Scientist: The target is an EfeO-type cupredoxin-like domain-containing protein.

Target sequence: MTAAPATASPTVAVTDTPAPTETSAPVTETATPSPTNGGGQSVTIDLVAENVAFDTGTLTVPSGAEVTVSFDNRDSVPHNLAVYETVSADNPVFVGEIFSGPAQMTYTFTAPGEPGIYFFRCDVHPQQMTGDFIVE

Starting minibinder sequence: QLEERKEALKRRVLEEFGMSEEEYEEYVAEGERYQNYVRTNTPTSSGSYSFIAGAILAMQQTLESGLFEDPENIFEILVRYKRQ

In silico complex, binder last:
């Protein structure tokens, strides 16, 4: 289904359905069809930046998913999360707001529909803070 | 020294983007309000205006950090963002 993930609109619950044994968010279904169906698929990732480093070098999501990244910047300097098609960073998939910590931000975006290995980084520290953004 | 570098950054932004000094100061103020909000909340990312303000503030903070990092990477991303 499409219930957009969430939501339908902010509404509300700004979000959507959850229904499952959990209770809130969306979930779940069947559809696979669409692979892209995406509209129904959601994934949440926790990402930490500390000591000018991300806590992981890989992030993995389903193709076309609605991605929510809970980003915890534990440093007092600016960081963001940005995702690009390749390491050249010429073609962005998502560029998150840059902010200093200690603080947290929630980033939301739609993952690419084509599976493959994409690239993520902090735009402030592109040599030290990089990783693979894997779309399956 | 720091003030000179911050003034040079400001002028570079004004020239690159055709931005007036008033517009620049509005972005700085917006960035400070947003950073204060982020410090006590966990906002969901938002529209382009917050990105520009955040990028300008981040460049200033990079100069202020005492780590002597160069804000050039942020500037280049901002140029790309404004280009559309």
């Amino acid at each position: 289904m499409t219930a957009a993930p969430a939501t339908a609109s902010p509404t509300v619950a700004v979000t959507d359905t959850p229904a499952p044994t959990e209770t809130s968010a969306p979930v779940t279904e069947t559809a696979t069809p669409s692979p892209t169906n995406g509209g129904g698929q959601s994934v949440t990732i926790d990402l930490v930046a500390e000591n000018v480093a991300f806590d992981t070098g890989t992030l993995t999501v389903p193709s076309g998913a609605e991605v929510t990244v809970s980003f915890d910047n534990r440093d007092s300097v600016p960081h963001n999360l940005a995702v690009y098609e390749t390491v050249s960073a010429d073609n962005p998939v998502f560029v998150g707001e840059i902010f200093s910590g200690p603080a947290q931000m929630t980033y939301t975006f739609t993952a690419p529909g084509e599976p493959g290995i994409y690239f993520f980084r902090c735009d402030v520290h592109p040599q030290q803070m990089t990783g693979d953004f894997i779309v399956e | 020294q720091l003030e000179e570098r911050k003034e040079a950054l400001k002028r570079r932004v004004l020239e690159e983007f055709g931005m007036s000094e008033e517009e620049y100061e509005e972005y700085v103020a917006e960035g400070e309000r947003y950073q204060n909000y982020v410090r006590t909340n966990t906002p969901t990312s938002s529209g382009s205006y917050s990105f520009i303000a955040g990028a300008i503030l981040a460049m200033q903070q990079t100069l202020e950090s005492g780590l002597f990092e160069d804000p050039e990477n942020i500037f280049e991303i901002l140029v790309r963002y404004k280009r559309q």

Colleague: All the structures and binding effects here are model predictions, so experiments could tell a different story.

Scientist: What happens with A58->L, in the binder's third helix?

Colleague: It is predicted to diminish binding. The alanine rests against the target's P78 and I98, whereas the leucine mutant has no reliable placement on the target. The space there may be too tight for a larger, branched side chain.

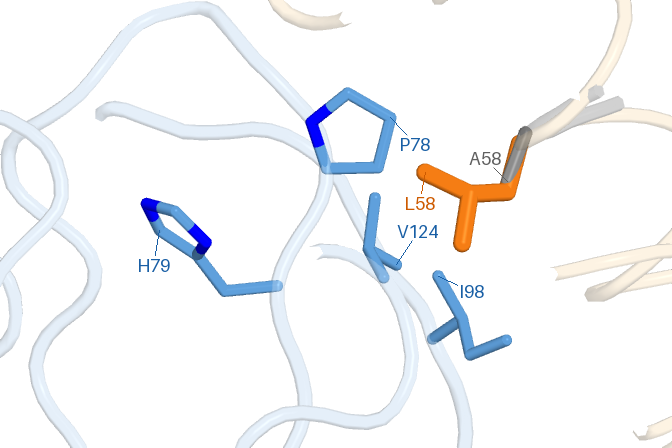
A58->L is overlaid on the parent's pose near target P78, I98 and V124, with the old side chain gray, the new one orange and target residues blue. Here and below, any dashes link polar atoms that lie close in one sampled model; a bond that most other predictions lack is treated as absent in the text.

Scientist: How about N73->Q together with I77->Y, in the fourth helix?

Colleague: That mutant scores far below the parent sequence. Binder N73 only grazes the target's D123, V124 and P126, while I77 lies against D123. With both enlarged, the binding arrangement becomes uncertain. Crowding against that target loop is plausible, but the two mutations can't be judged separately.

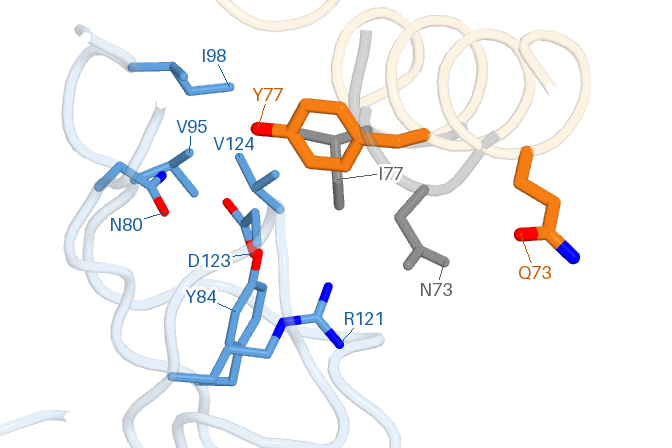
N73->Q and I77->Y are overlaid on the parent's pose, with target residues including I98, R121, D123 and V124.

Scientist: And Q61->E, in the third helix?

Colleague: Predicted binding is essentially unchanged. Glutamate keeps the glutamine's hydrogen bond to target S100 and also touches P78, though binder R80 loses its salt bridge to target D90. Both side chains have similar reach and can accept a hydrogen bond, which may make them interchangeable here. The parent keeps glutamine.

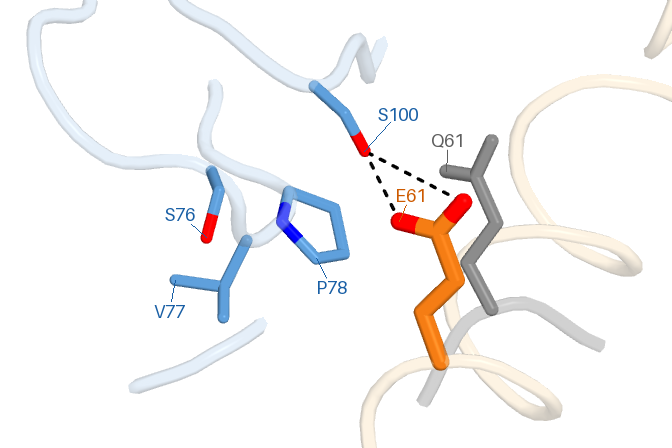
Q61->E is shown with target S76, V77, P78 and S100.

Scientist: What does R80->Q do in the fourth helix?

Colleague: It comes out about level in the prediction and isn't retained. Arginine hydrogen-bonds to the backbone of target A89 and forms that salt bridge with D90. Glutamine keeps only the hydrogen bond, while binder Y49 gains contact with target E97. The salt bridge seems dispensable, as exposed charge pairs often are.

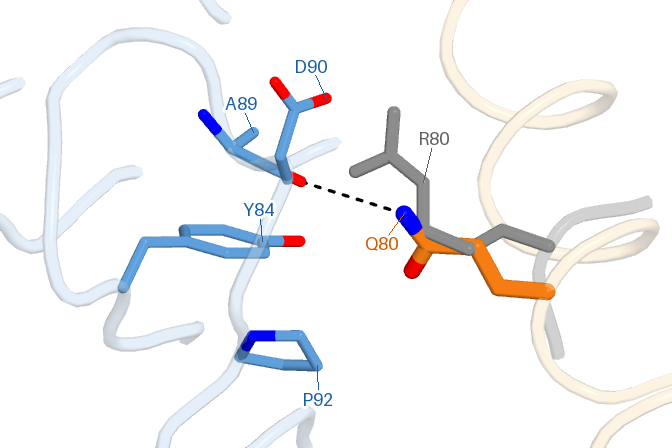
R80->Q is shown with target Y84, A89, D90 and P92.

Scientist: What about V38->K, in the second helix?

Colleague: This one is predicted to destabilize the complex. Valine sits against the target's F99 and M105, and with lysine no dependable pose emerges. Those are hydrophobic neighbors, so they probably offer a charged group little in return for the water it would shed.

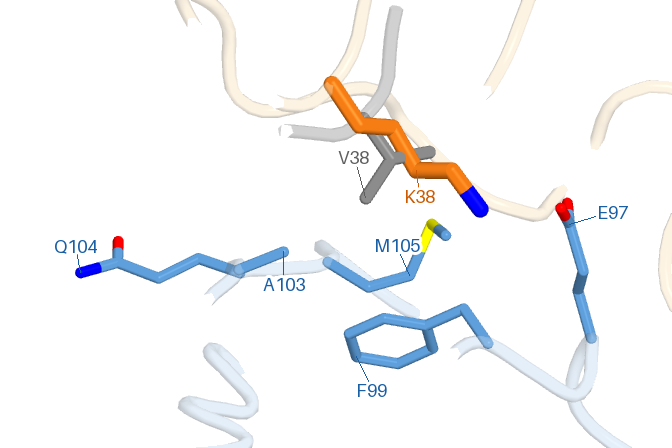
V38->K is shown with target residues including F99, A103 and M105.

Scientist: How does I74->K fare in the fourth helix?

Colleague: Predicted binding is sharply reduced. Isoleucine makes a nonpolar contact with target V124, and the lysine mutant can't be docked with any certainty. The likely cost is trading a hydrophobic contact for a poorly accommodated charge.

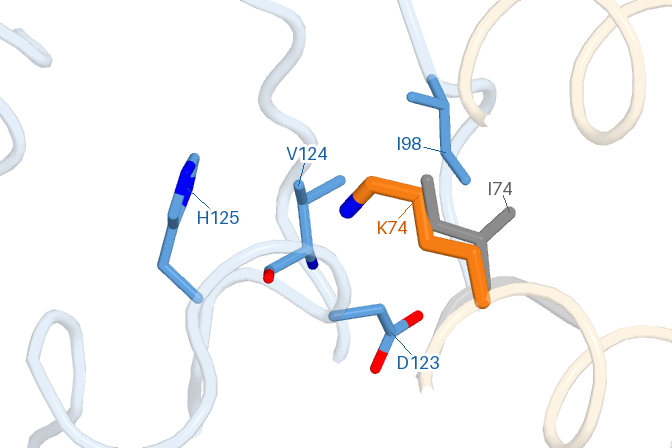
I74->K is overlaid on the parent's pose beside target I98, D123, V124 and H125.

Scientist: Suppose we pair Q35->S in the second helix with P43->F in the following loop?

Colleague: The pair scores below the parent. Binder Q35 touches target S100 and hydrogen-bonds to its backbone. Binder P43 leans on target M105 and makes a backbone-to-backbone hydrogen bond with T106. The mutant's position on the target is unclear. Serine has less reach and phenylalanine lacks proline's rigid backbone, so either could be responsible.

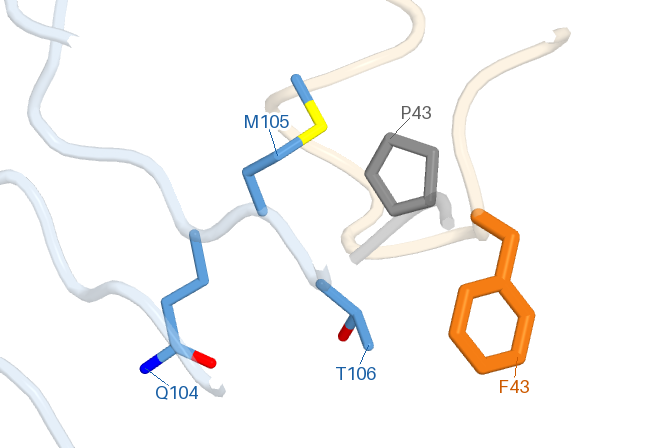
P43->F is shown with target Q104, M105 and T106.

Scientist: What if that loop takes P43->V and S45->P?

Colleague: The prediction shows no real change, so neither is kept. Valine holds no lasting contact with the target. Binder S45 touches target E97 and Y107 and pairs with the backbone of T106, whereas the new proline, which has no backbone NH to donate, lies on M105. Binder V38 and T42 lose M105, and T42 also loses Q104. The new proline may partly replace the old one, but the contacts don't really explain the even result.

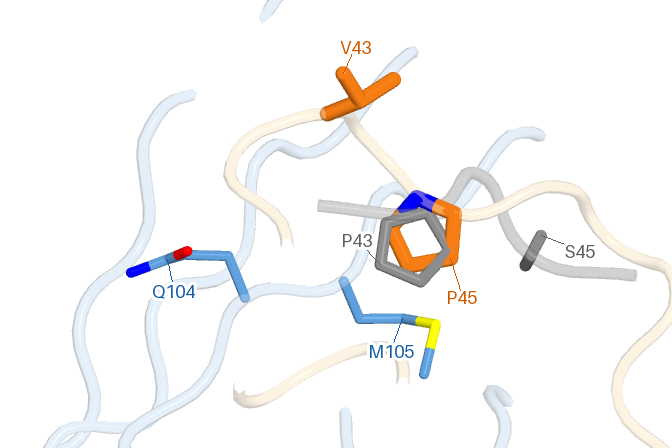
P43->V and S45->P are shown near target Q104 and M105, with the old binder overlaid on the new pose.

Scientist: What comes of G54->N, in the third helix?

Colleague: It is predicted to boost binding, and this mutant becomes the parent sequence. Glycine hardly reaches target I98, while asparagine hydrogen-bonds to E97. Its short amide seems well placed to donate to that acidic residue, and replacing glycine may also steady the helix.

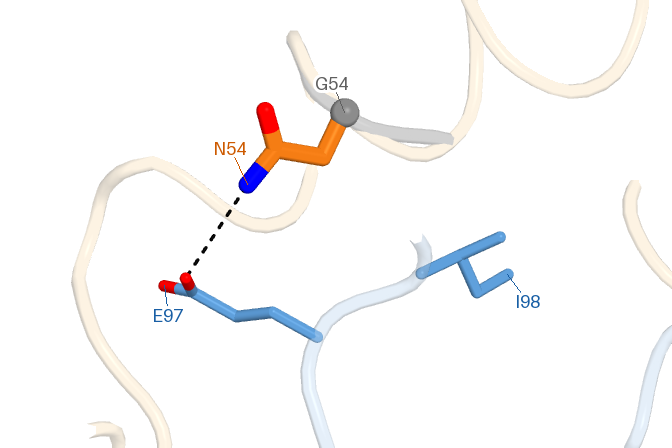
G54->N is shown with target E97 and I98, with the old binder overlaid on the new pose.

Scientist: What about Q35->L in the second helix with S45->Q in the loop?

Colleague: Together they come out ahead in the prediction, and both are carried forward. The binder shifts its pose. Leucine still touches target S100 but gives up the glutamine's hydrogen bond. In this parent, S45 contacts target E97, M105 and Y107 and pairs with the backbone of T106 and T108. Glutamine keeps that pairing, lies against F94, G96, E97 and Y107, and hydrogen-bonds to the backbone of V95 and E97. Its longer reach is a tempting explanation, though neither mutation is tested alone.

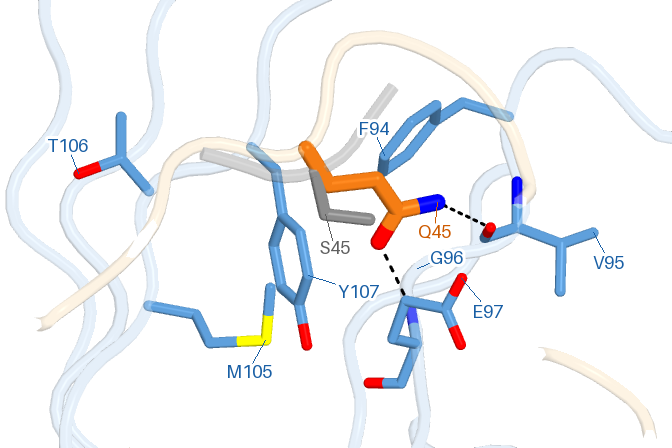
S45->Q is shown with target residues including F94, V95, E97, T106 and Y107.

Scientist: And P43->V by itself, in this parent's loop?

Colleague: It is predicted to destabilize the complex considerably. Valine preserves proline's contact with target M105 and the backbone bond to T106, yet the pose moves. Binder T42 comes away from target Q104 and M105, and Q45 loses its bond to V95, although F51 gains contact with E97. Proline may be shaping the loop for its neighbors, a job that the proline at 45 could have covered in the earlier double mutant.

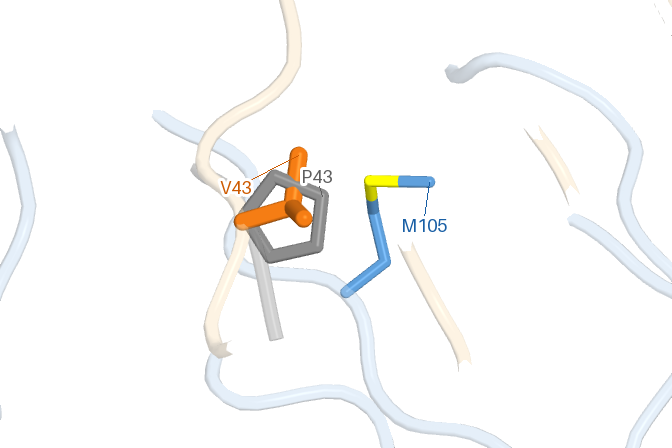
P43->V is shown beside target M105, with the old binder overlaid on the new pose.

Scientist: How does N54->R do in the third helix?

Colleague: It lands far behind in the prediction. Asparagine hydrogen-bonds to target E97, and although arginine could in principle pair with a glutamate, the mutant has no well-defined pose. Since glycine is tolerated and asparagine is preferred, arginine may simply be too long for the site.

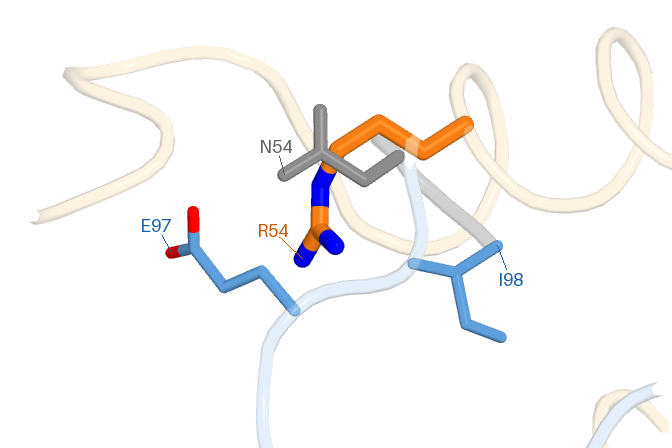
N54->R is shown with target E97 and I98.

Scientist: What about S50->R, a turn earlier in that helix?

Colleague: Predicted binding is reduced. Serine just brushes target E97, and arginine does form a salt bridge with it. Binder S46 and F51 also gain contacts with E97, as does I74 with target I98. However, binder V38 loses target M105, and Q45 loses its hydrogen bonds to T108. Accommodating the arginine may cost more elsewhere than the charge pair returns.

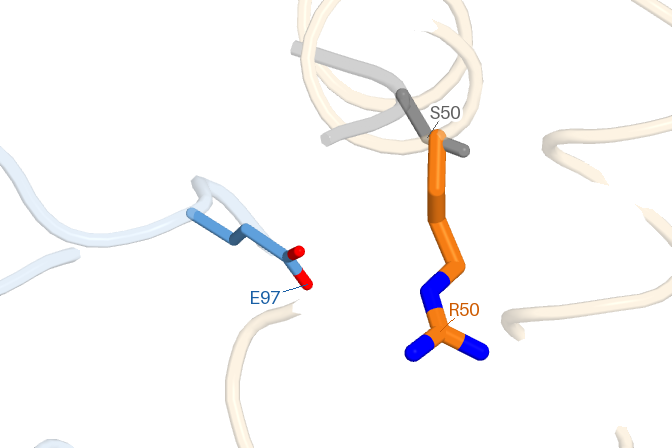
S50->R is shown with target E97.

Scientist: What is the effect of V38->M, in the second helix?

Colleague: Predicted binding is improved, so this is the new parent sequence. Methionine keeps valine's contacts with target F99 and M105 and extends to A103. As the pose adjusts, binder S50 hydrogen-bonds to target E97 and F51 settles against G96 and E97, while P43 leaves M105 and Q45 lets go of T108. Lysine is also long, so the patch appears to reward extra reach when the side chain is nonpolar.

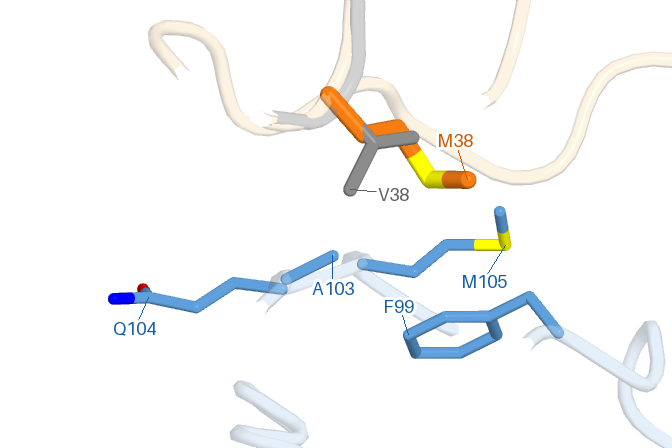
V38->M is shown with target F99, A103, Q104 and M105, with the old binder overlaid on the new pose.

Scientist: And N41->Q, in the loop after that helix?

Colleague: It scores well below the parent. Both asparagine and glutamine only skim target Q104, so the contacts don't account for the drop. Asparagine often helps a helix end and turn into a loop, but that is only a guess here.

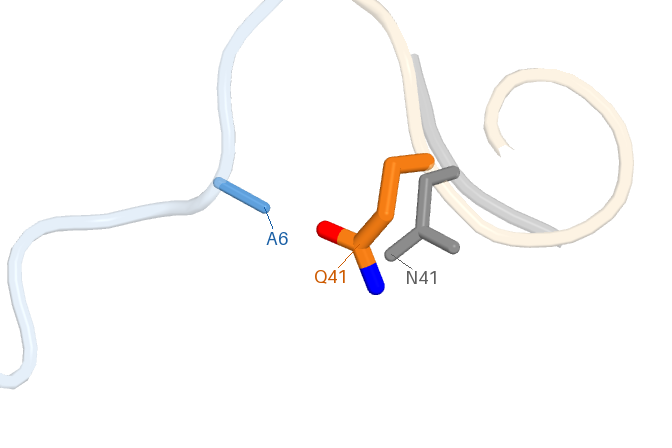
N41->Q is shown with target A6.

Scientist: How about P43->V in the loop with T62->S in the third helix?

Colleague: The combination is predicted to diminish binding. Proline's backbone bond to target T106 disappears, and valine has no persistent contact. Binder position 62 scarcely meets target P78 with either side chain. Binder T44 loses T106 and F51 loses its backbone bond to E97, despite new contacts from binder L67 to target V77 and from binder D70 to target V124 and H125. This fits a role for proline in shaping the loop, though T62->S may contribute.

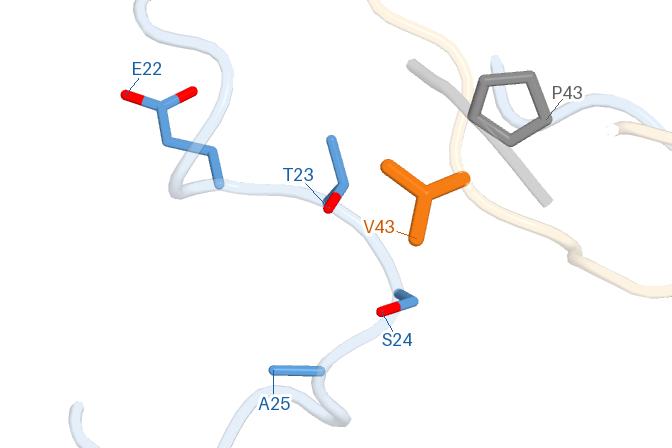
P43->V is shown with target E22, T23, S24 and A25, with the old binder overlaid on the new pose.

Scientist: Which design is best overall?

Colleague: The one carrying Q35->L, V38->M, S45->Q and G54->N. It scores far above the starting design, and its interface is predicted with confidence.

Final sequence: QLEERKEALKRRVLEEFGMSEEEYEEYVAEGERYLNYMRTNTPTQSGSYSFIANAILAMQQTLESGLFEDPENIFEILVRYKRQ

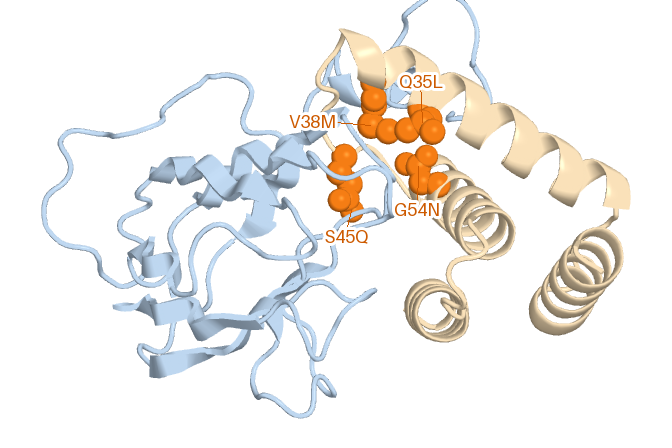
The whole final complex is shown with the target pale blue, the binder pale orange and the side chains that differ from the start as orange spheres.

Scientist: So what does this target want from a binder?

Colleague: The predictions favor nonpolar side chains on its hydrophobic patches. Binder M38 covers target F99, A103 and M105, with Y34 also on M105, while binder I74 and I77 meet target I98 and the loop holding D123 and V124. Position 58, against target P78, seems best left small.

Around target E97, they favor neutral hydrogen-bonding side chains, as in binder Q45, S50 and N54, with F51 lying alongside. The binder's loop pairs with the backbone of target T106 and does best with N41 and P43 left in place. Position 61 can bond to target S100 as glutamine or glutamate, and position 80 to the A89 backbone as arginine or glutamine.

They disfavor lysine at binder positions 38 and 74, arginine at 50 and 54, and enlarging 73 and 77 together. Even beside an acidic target residue, a compact neutral partner is predicted to serve better than a long, positively charged one.